# Nanobody substitutions against Type IV pilus biogenesis protein

The target is Type IV pilus biogenesis protein from Rhodobacterales, possibly a single domain of it.

Target sequence: MATPEATPDNVAALATQQIPPQGHDPVLIGTFGPDTDARALLRLPSGRIERVASGDRLAGMQITAIAPGLLHAIRRGQSVTLTIPGE

Starting nanobody, numbered sequentially along the chain: EVQLVESGGGLVQPGGSLRLSCAASGRTSSILEAGWFRQAPGKGRELVASILVRVDYTYYPDSVEGRFTISRDNAKRMVYLQMNSLRAEDTAVYYCAAKGRGSPGAYWAYWGQGTQVTVSS

Computed backbone of the complex, before any changes:
């Protein structure tokens, strides 16, 4: 199992990678398409599945990059980086 | 575990340039994203640059876009922040940070101890 990654400051609380954002963060289900037109499938907290591309805005996020198995977005000034679960 | 160590901070005049370095050690293959934050006295930490390690996608907030450039060198396990056209408001402690595999999407698991940048005439 994963070993906790501890540091002394507040942003490094010994939080494990539990799925705390069940009601808030989308889940990246898959990515597809060529590098120049990459797409992603996201499952929203509502359960709805949406297809997105770079430039789209969804769930408070501005989608900024999509690559194989990876999606980057900005939400409220925060970098949000999603990977496919289990990868 | 990953350790991050910043260097390159110092005193510089307005309009000047400075390059920060961040050396990563440990299980660096687990890093998905690296970034630079800054914290001025009395303020919270703010992200000023990030880079997705696999694809070299970079992000900058408006306050530094066009002036700051993040880059990396995988062979040397280094991340850099080139800061140009520095202003007094860029004065802050700058921190290198990284997201690892399995972290929640906005969580930065690894942090350096910071390097001071002072922009003063």
């Amino acid at each position: 199992m994963a070993t906790p990654e501890a540091t002394p400051d507040n942003v490094a609380a010994l939080a494990t990678q539990q799925i705390p954002p069940q009601g808030h963060d989308p889940v990246l289900i898959g990515t597809f398409g060529p590098d120049t037109d990459a797409r992603a499938l996201l499952r929203l907290p509502s359960g709805r599945i949406e297809r997105v591309a770079s430039g789209d805005r969804l769930a408070g996020m501005q989608i900024t990059a999509i690559a194989p198995g990876l999606l980057h977005a900005i939400r409220r000034g925060q970098s949000v980086t999603l990977t496919i679960p289990g990868e | 575990e990953v350790q991050l160590v910043e260097s390159g901070g110092g005193l510089v005049q307005p309009g000047g340039s400075l390059r920060l370095s961040c050396a990563a050690s440990g299980r660096t293959s687990s890093i998905l994203e690296a970034g630079w934050f800054r914290q001025a006295p009395g303020k919270g930490r703010e992200l000023v640059a990030s880079i997705l390690v696999r694809v070299d996608y970079t992000y900058y907030p408006d306050s530094v876009e066009g002036r700051f450039t993040i880059s990396r060198d995988n062979a040397k396990r280094m991340v850099y922040l080139q800061m140009n056209s520095l202003r007094a408001e860029d004065t802050a402690v700058y921190y290198c940070a990284a997201k690892g595999r399995g972290s929640p999407g906005a969580y930065w698991a690894y942090w350096g101890q910071g390097t001071q940048v002072t922009v003063s005439s």

All structures and binding effects here are computed predictions, with none measured.

## Y57S/Y59D/S103L/G105L

Q: Binder Y57 rests on target T64, A65 and H72, and Y59 on target I74. S103 has no steady partner, and G105 pairs backbones with target T81. What does Y57S/Y59D/S103L/G105L do?

A: The variant is predicted to bind more weakly, so the starting design remains the current lead. No reliable pose emerges. Losing aromatic packing may matter, but no single substitution can be blamed.

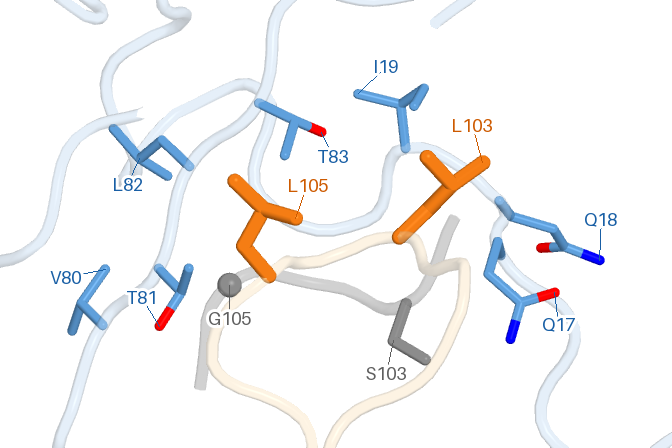
G105L and S103L overlaid on the earlier pose near target V80 to T83, with old side chains gray, new ones orange and target residues blue. These views use one predicted model apiece and draw its polar contacts as dashes; the text counts only contacts that most of the models share.

## T58S

Q: T58, in the binder's CDR2, makes no lasting contact with the target. Does T58S matter?

A: It is expected to help, and is carried forward. S58 finds no partner either, the pose moves, and binder R54 loses its hydrogen bond to the target P68 backbone. The contacts do not explain the gain.

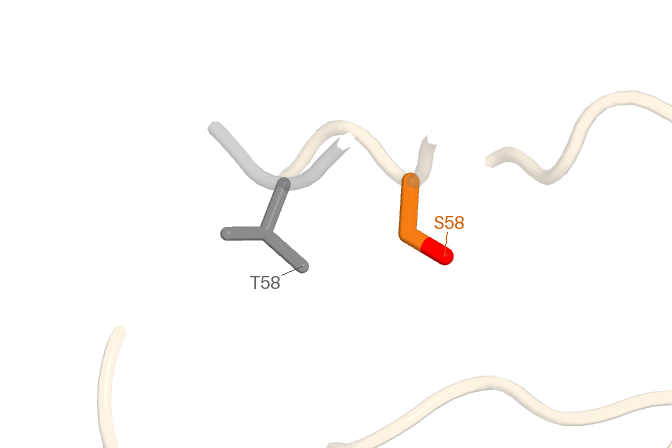
T58S, with no target residue close enough to draw.

## Y57R

Q: Binder Y57 now hydrogen-bonds to target T64 while lying against T64, A65 and H72. What comes of Y57R?

A: Predicted binding hardly changes, and the current lead stays. R57 keeps only the packing on target A65, while a shifted pose brings binder Y107 against target Q18. The tyrosine ring seems dispensable.

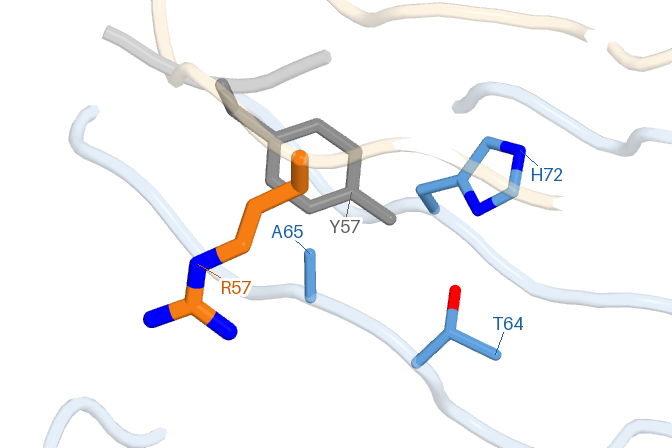
Y57R beside target T64, A65 and H72.

## P104G/G105Y

Q: In the binder's CDR3, P104 has no steady contact and G105 bonds to the target T81 backbone. How does P104G/G105Y fare?

A: The pair is expected to hurt and is set aside. The model finds no dependable pose. Moving the flexible glycine and adding a ring may reshape the loop in a way this design cannot accommodate.

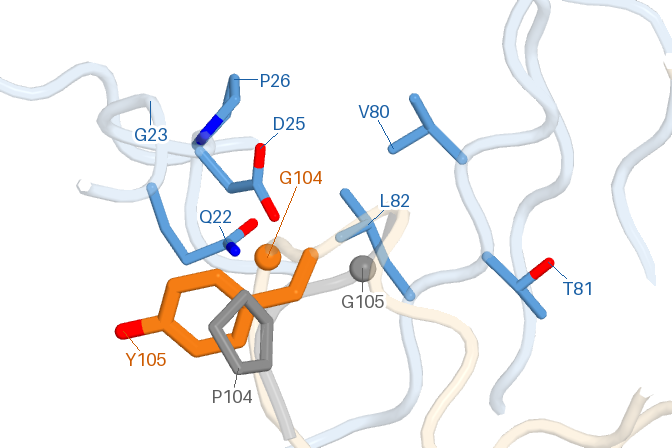
G105Y and P104G overlaid on the earlier pose near target D25, V80, T81 and L82.

## R101K/Y110T

Q: Binder R101 grazes target T83 and E87, and Y110 has no regular partner. What follows from R101K/Y110T?

A: Binding is predicted to stay about level, leaving the current lead in place. K101 still brushes target E87, and T110 makes no steady contact. Lysine preserves the positive charge, which may be enough here.

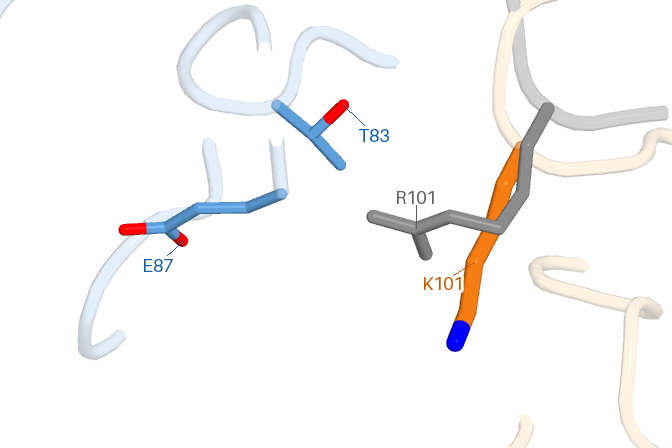
R101K near target T83 and E87.

## L52F

Q: Binder L52 lightly touches target L70 and T81. What is the effect of L52F?

A: Weaker binding is predicted, and leucine stays. The variant has no convincing pose, perhaps because a broad, rigid ring fits this spot less well than a branched aliphatic chain.

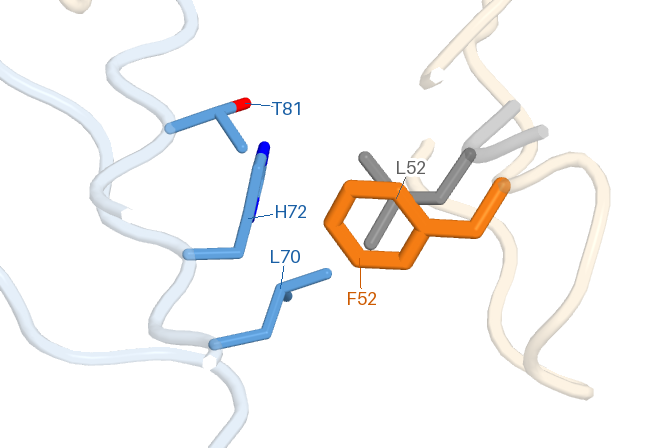
L52F with target L70, H72 and T81.

## L32I/L52V/P104G/G105Y

Q: Binder L32 sits against target T81 and T83, L52 skims L70 and T81, P104 has no steady partner, and G105 pairs with the T81 backbone. What about L32I/L52V/P104G/G105Y?

A: This variant is predicted to bind more tightly and becomes the current lead. In a new pose, I32 grazes target L70, T81 and T83, and V52 meets target H72. G104 hydrogen-bonds to target T83, Y105 covers target V80 and L82, and binder A106 takes over the backbone pairing with T81. Binder E33 bonds to target H72, and R54 regains the target P68 backbone.

P104G/G105Y alone was predicted to hurt, so the substitutions at 32 and 52, singly or together, probably let the loop settle along the target strand.

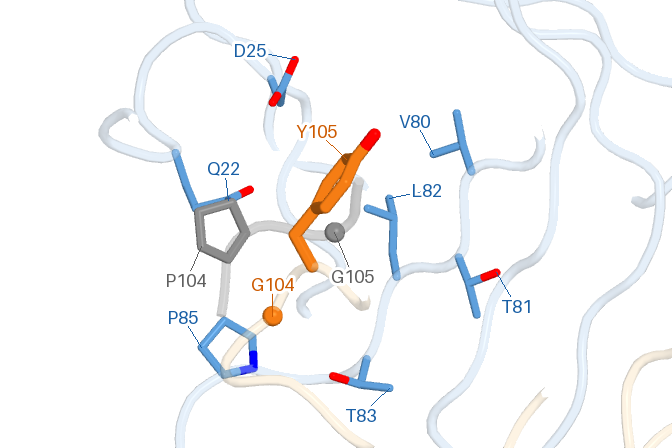
G105Y and P104G beside target D25 and V80 to T83.

## R54K

Q: Binder R54 donates a hydrogen bond to the target P68 backbone. How does R54K compare?

A: The prediction is essentially unchanged, so arginine is kept. K54 makes the same bond, though binder Y107 loses its bond to target Q22. Either long, basic side chain apparently serves.

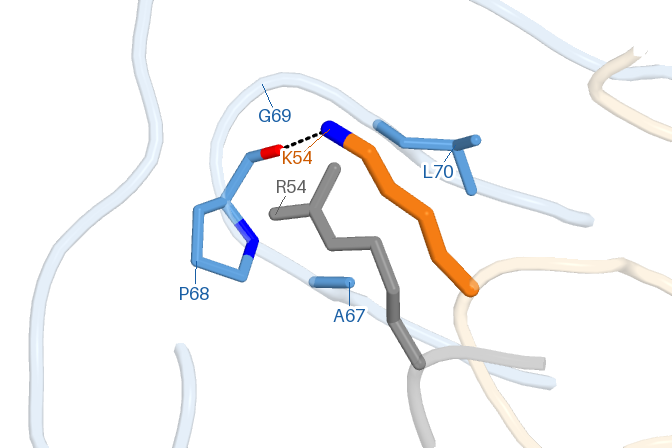
R54K next to target A67, P68, G69 and L70.

## Y57S/Y59W

Q: Binder Y57 lies on target T64, A65 and H72, and Y59 on target I74. Where does Y57S/Y59W lead?

A: The pair is expected to help, and both substitutions are kept. S57 only skims target T64 and A65, while W59 holds I74. Binder L47 gains packing on target S79, and R54 trades its hydrogen bond for packing on target A67 and P68. The binder's V55 and Y107 lose contacts with target A67 and Q22, respectively. A larger ring plausibly suits the hydrophobic I74, but neither substitution is tested alone.

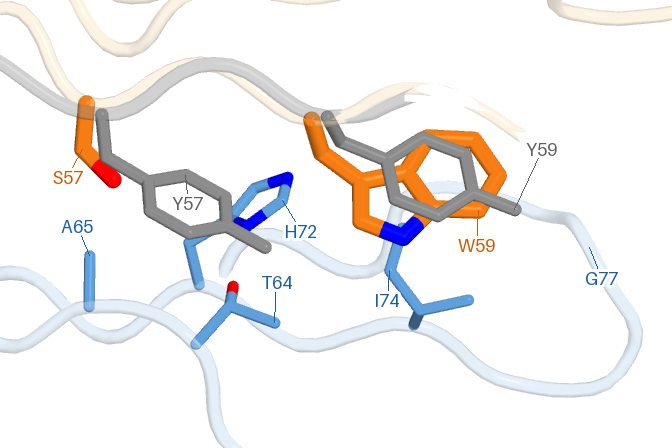
Y57S and Y59W with target T64, A65, H72, I74 and G77.

## V52L

Q: Binder V52 leans on target H72. What happens when V52L restores the original residue?

A: Tighter binding is predicted, making this the current lead. L52 also packs on target H72, while binder R54 leaves target A67. Leucine's extra reach may fill the space better, and valine is evidently not needed to keep the earlier gain.

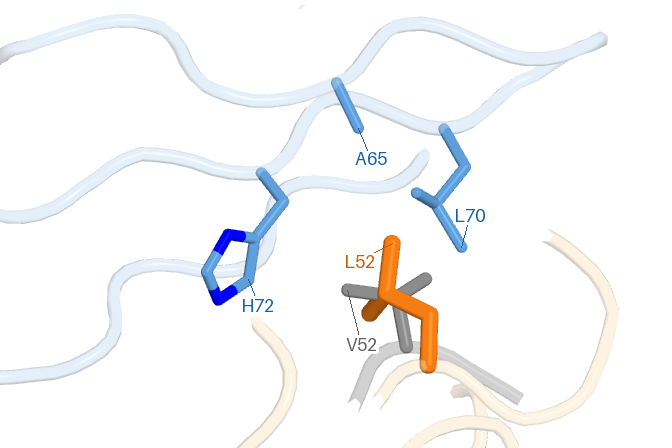
V52L among target A65, L70 and H72.

## S103M

Q: Binder S103 now hydrogen-bonds to the target G86 backbone. What does S103M bring?

A: It is expected to hurt badly and is dropped. M103 finds no stable contact, and the pose shifts. Binder R101 and G104 lose backbone bonds to target T83, and L47 leaves target S79. New contacts, including binder Y105 bonding to target D25, apparently cannot offset the disturbed loop.

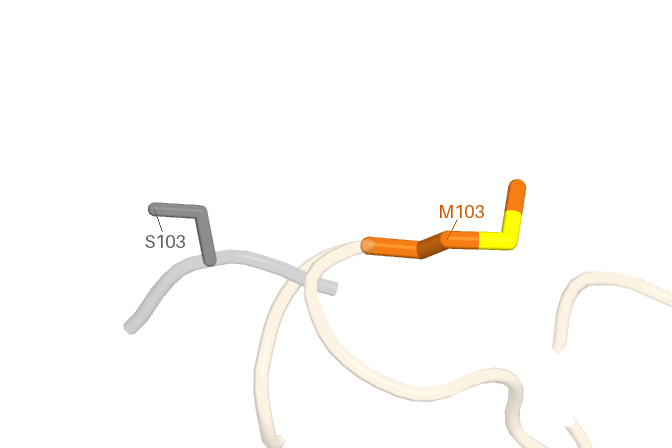
S103M with the old binder overlaid on the new pose and no target residue close enough to draw.

## A106L

Q: Binder A106 nestles against target T81 and pairs with its backbone. How does A106L turn out?

A: The variant is predicted to bind more weakly, so alanine stays. L106 lies on target V80 instead, without the backbone bond. As the pose moves, some packing forms elsewhere, but binder I32, L47 and W59 leave target L70, S79 and G77, respectively. Close backbone pairing probably requires a small side chain.

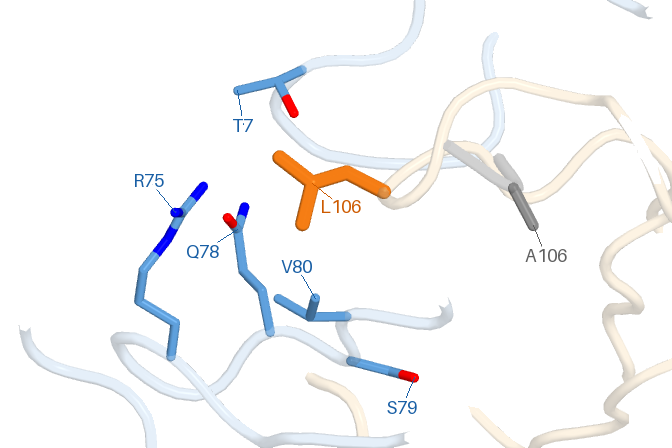
A106L near target Q78, S79 and V80, with the old binder overlaid on the new pose.

## S50T

Q: Binder S50 just reaches target H72. Does S50T make a difference?

A: Predicted binding weakens, and serine is retained. T50 brushes target H72 and S79, and the pose changes. Binder Y105 gains backbone pairing with target T81, but I32, W59 and R101 lose contacts with target L70, G77 and the T83 backbone, respectively. Even an added methyl may crowd this site.

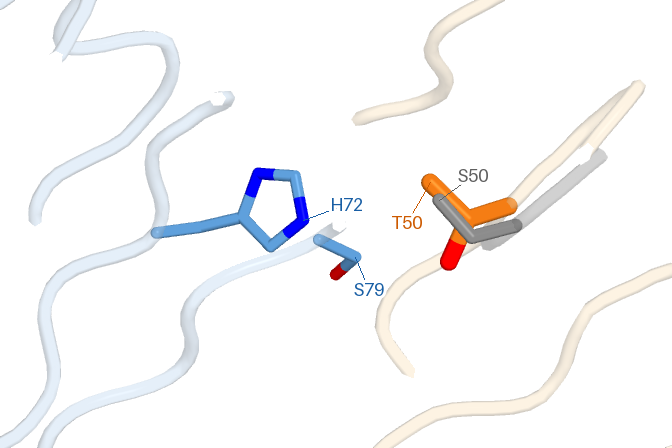
S50T beside target H72 and S79.

## S103K

Q: With binder S103 bonded to the target G86 backbone, what is the result of S103K?

A: No real change in binding is predicted, and the current lead stands. K103 lacks that bond and only grazes target T83 and P85. Losing the bond therefore cannot by itself explain methionine's result. A polar side chain may simply suit this position, close to acidic target E87, better than a greasy one.

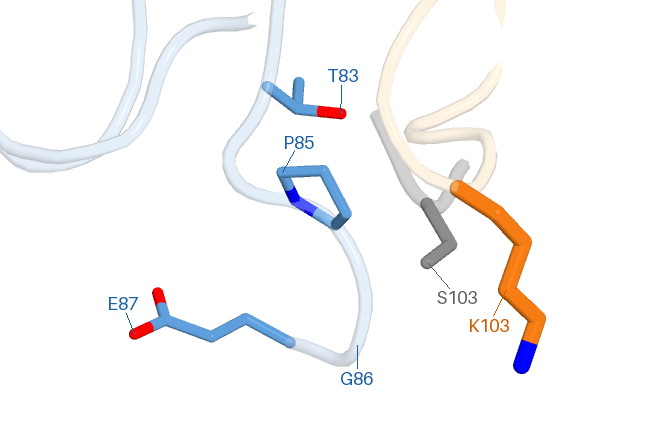
S103K near target T83, P85, G86 and E87.

## R101L

Q: Binder R101 now rests on target T83 and bonds to it through its own backbone. What does R101L do?

A: Much weaker binding is predicted, so arginine remains. L101 makes only glancing contact with target T83 and E87, the pose shifts, and binder W59 leaves target G77. Since lysine was tolerated in an earlier design, positive charge near target E87 may matter, although no salt bridge appears.

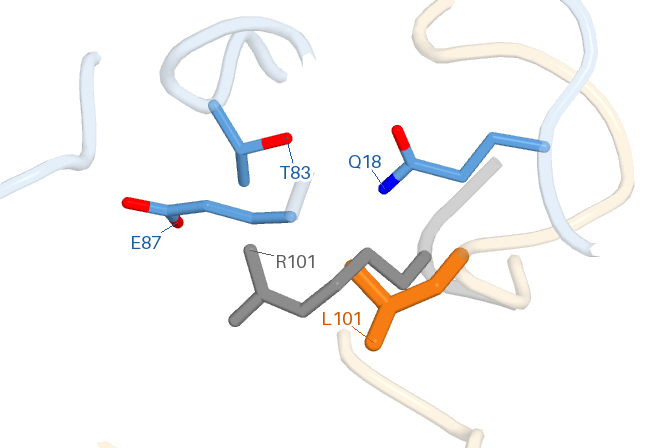
R101L with target Q18, T83 and E87, the old binder overlaid on the new pose.

## S50D/L52F/S57N/A109L

Q: Binder S50 grazes target H72, L52 presses on it, S57 skims target T64 and A65, and A109 has no steady partner. How does S50D/L52F/S57N/A109L perform?

A: The set is expected to hurt severely and is discarded. D50 bonds to target H72 and S79, F52 packs on target A65 and H72, and N57 bonds to the target T64 backbone. L109 finds no partner. Meanwhile binder E33 loses its bond to target H72, and L47 and W59 lose packing. The new contacts may displace better ones, though the cause cannot be isolated.

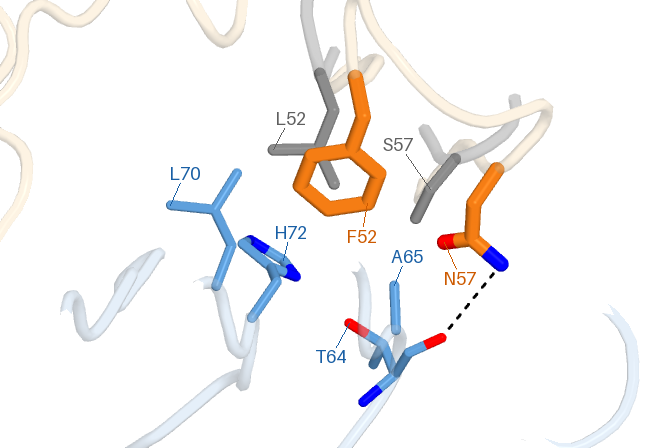
L52F and S57N with target T64, A65, L70 and H72.

## S50Q

Q: Binder S50 has only its light contact with target H72. What comes of S50Q?

A: The variant is predicted to bind far more weakly and is not kept. Q50 both packs on and hydrogen-bonds to target H72, yet binder R101 loses its backbone bond to target T83. Every larger residue tried at 50 accompanies a predicted loss, which suggests that space matters more here than added bonding.

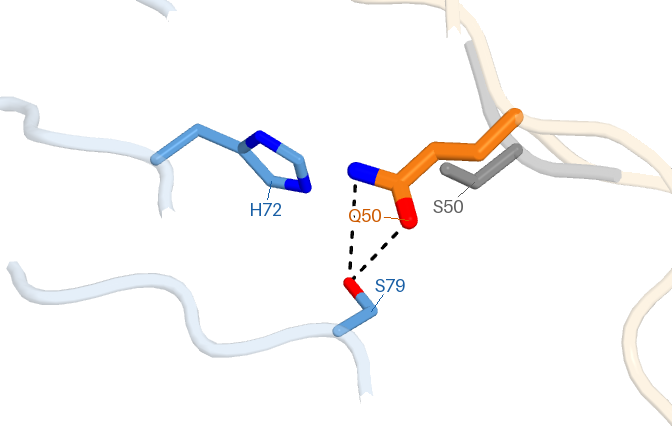
S50Q next to target H72 and S79.

## I32V/R101H/S103Q/G104N

Q: Binder I32 contacts target L70, R101 and G104 bond to target T83, and S103 bonds to the target G86 backbone. What follows from I32V/R101H/S103Q/G104N?

A: Predicted binding falls sharply, and the current lead is unchanged. V32, Q103 and N104 have no steady contacts, and H101 merely brushes target E87. In the altered pose, binder Y105 replaces A106 in pairing with target T81. The loop seems to slip along the strand, but no one substitution can be held responsible.

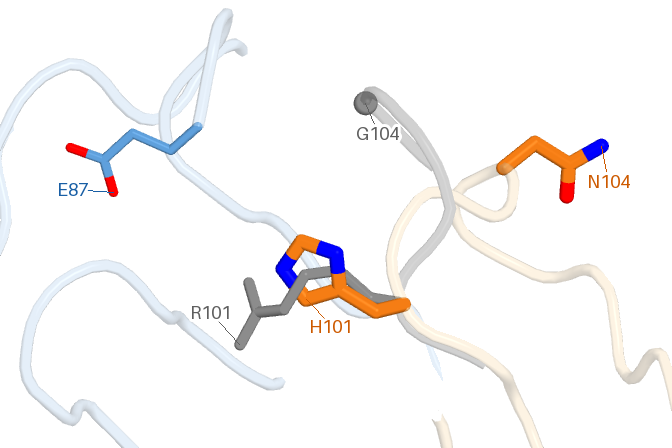
G104N and R101H near target E87, with the old binder overlaid on the new pose.

## G102D

Q: Binder G102 lightly meets target T83. What is the effect of G102D?

A: It is expected to hurt a great deal, so glycine stays. D102 has no steady contact, and the pose moves. Binder S103, I32 and W59 lose their contacts with target G86, L70 and G77, respectively. The loop may need glycine's flexibility, or target E87 may repel the added acid.

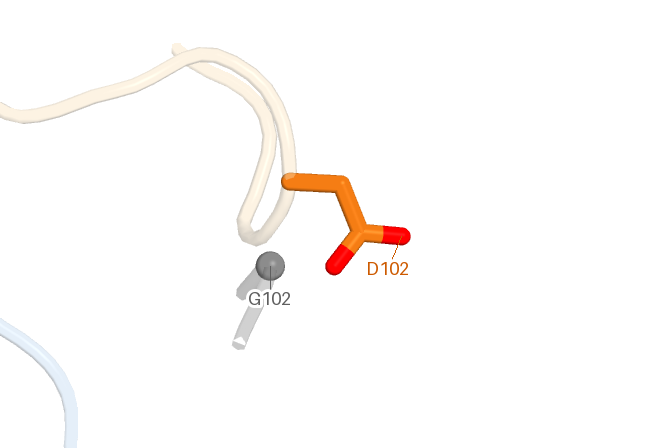
G102D, with no target residue near enough to draw.

## What the target wants from a binder

The best design is the lead reached with V52L. It carries L32I/Y57S/T58S/Y59W/P104G/G105Y and is predicted to bind far more tightly than the start, with a confidently modelled interface.

Final sequence: EVQLVESGGGLVQPGGSLRLSCAASGRTSSIIEAGWFRQAPGKGRELVASILVRVDSSWYPDSVEGRFTISRDNAKRMVYLQMNSLRAEDTAVYYCAAKGRGSGYAYWAYWGQGTQVTVSS

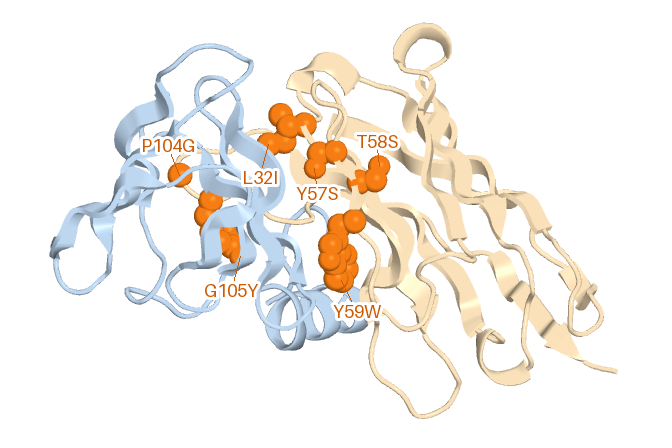
The final complex, with the target pale blue, the binder pale orange and side chains that differ from the start as orange spheres.

The predictions favor a CDR3 that runs along the target strand from S79 to T83. Binder G104 and A106 pair backbones with target T83 and T81, while aromatic Y105 covers target D25, V80 and L82. Flexible glycine at 102, small alanine at 106, a basic residue at 101 and serine or lysine at 103 suit this arrangement.

Beside the loop, the modelled interface relies on polar binder residues E33 and K99 bonding to target S79 and T81, with E33 also reaching H72. Hydrophobic binder residues surround them: I32 on target L70, L52 on H72, W59 on I74 and G77, and L47 and W108 on S79. Binder positions 54 and 57 appear more forgiving.

The predictions argue against anything larger than serine at binder position 50, phenylalanine at 52, leucine at 101 or 106, aspartate at 102 and methionine at 103. They favor preserving the fit along the strand over adding contacts that disturb it.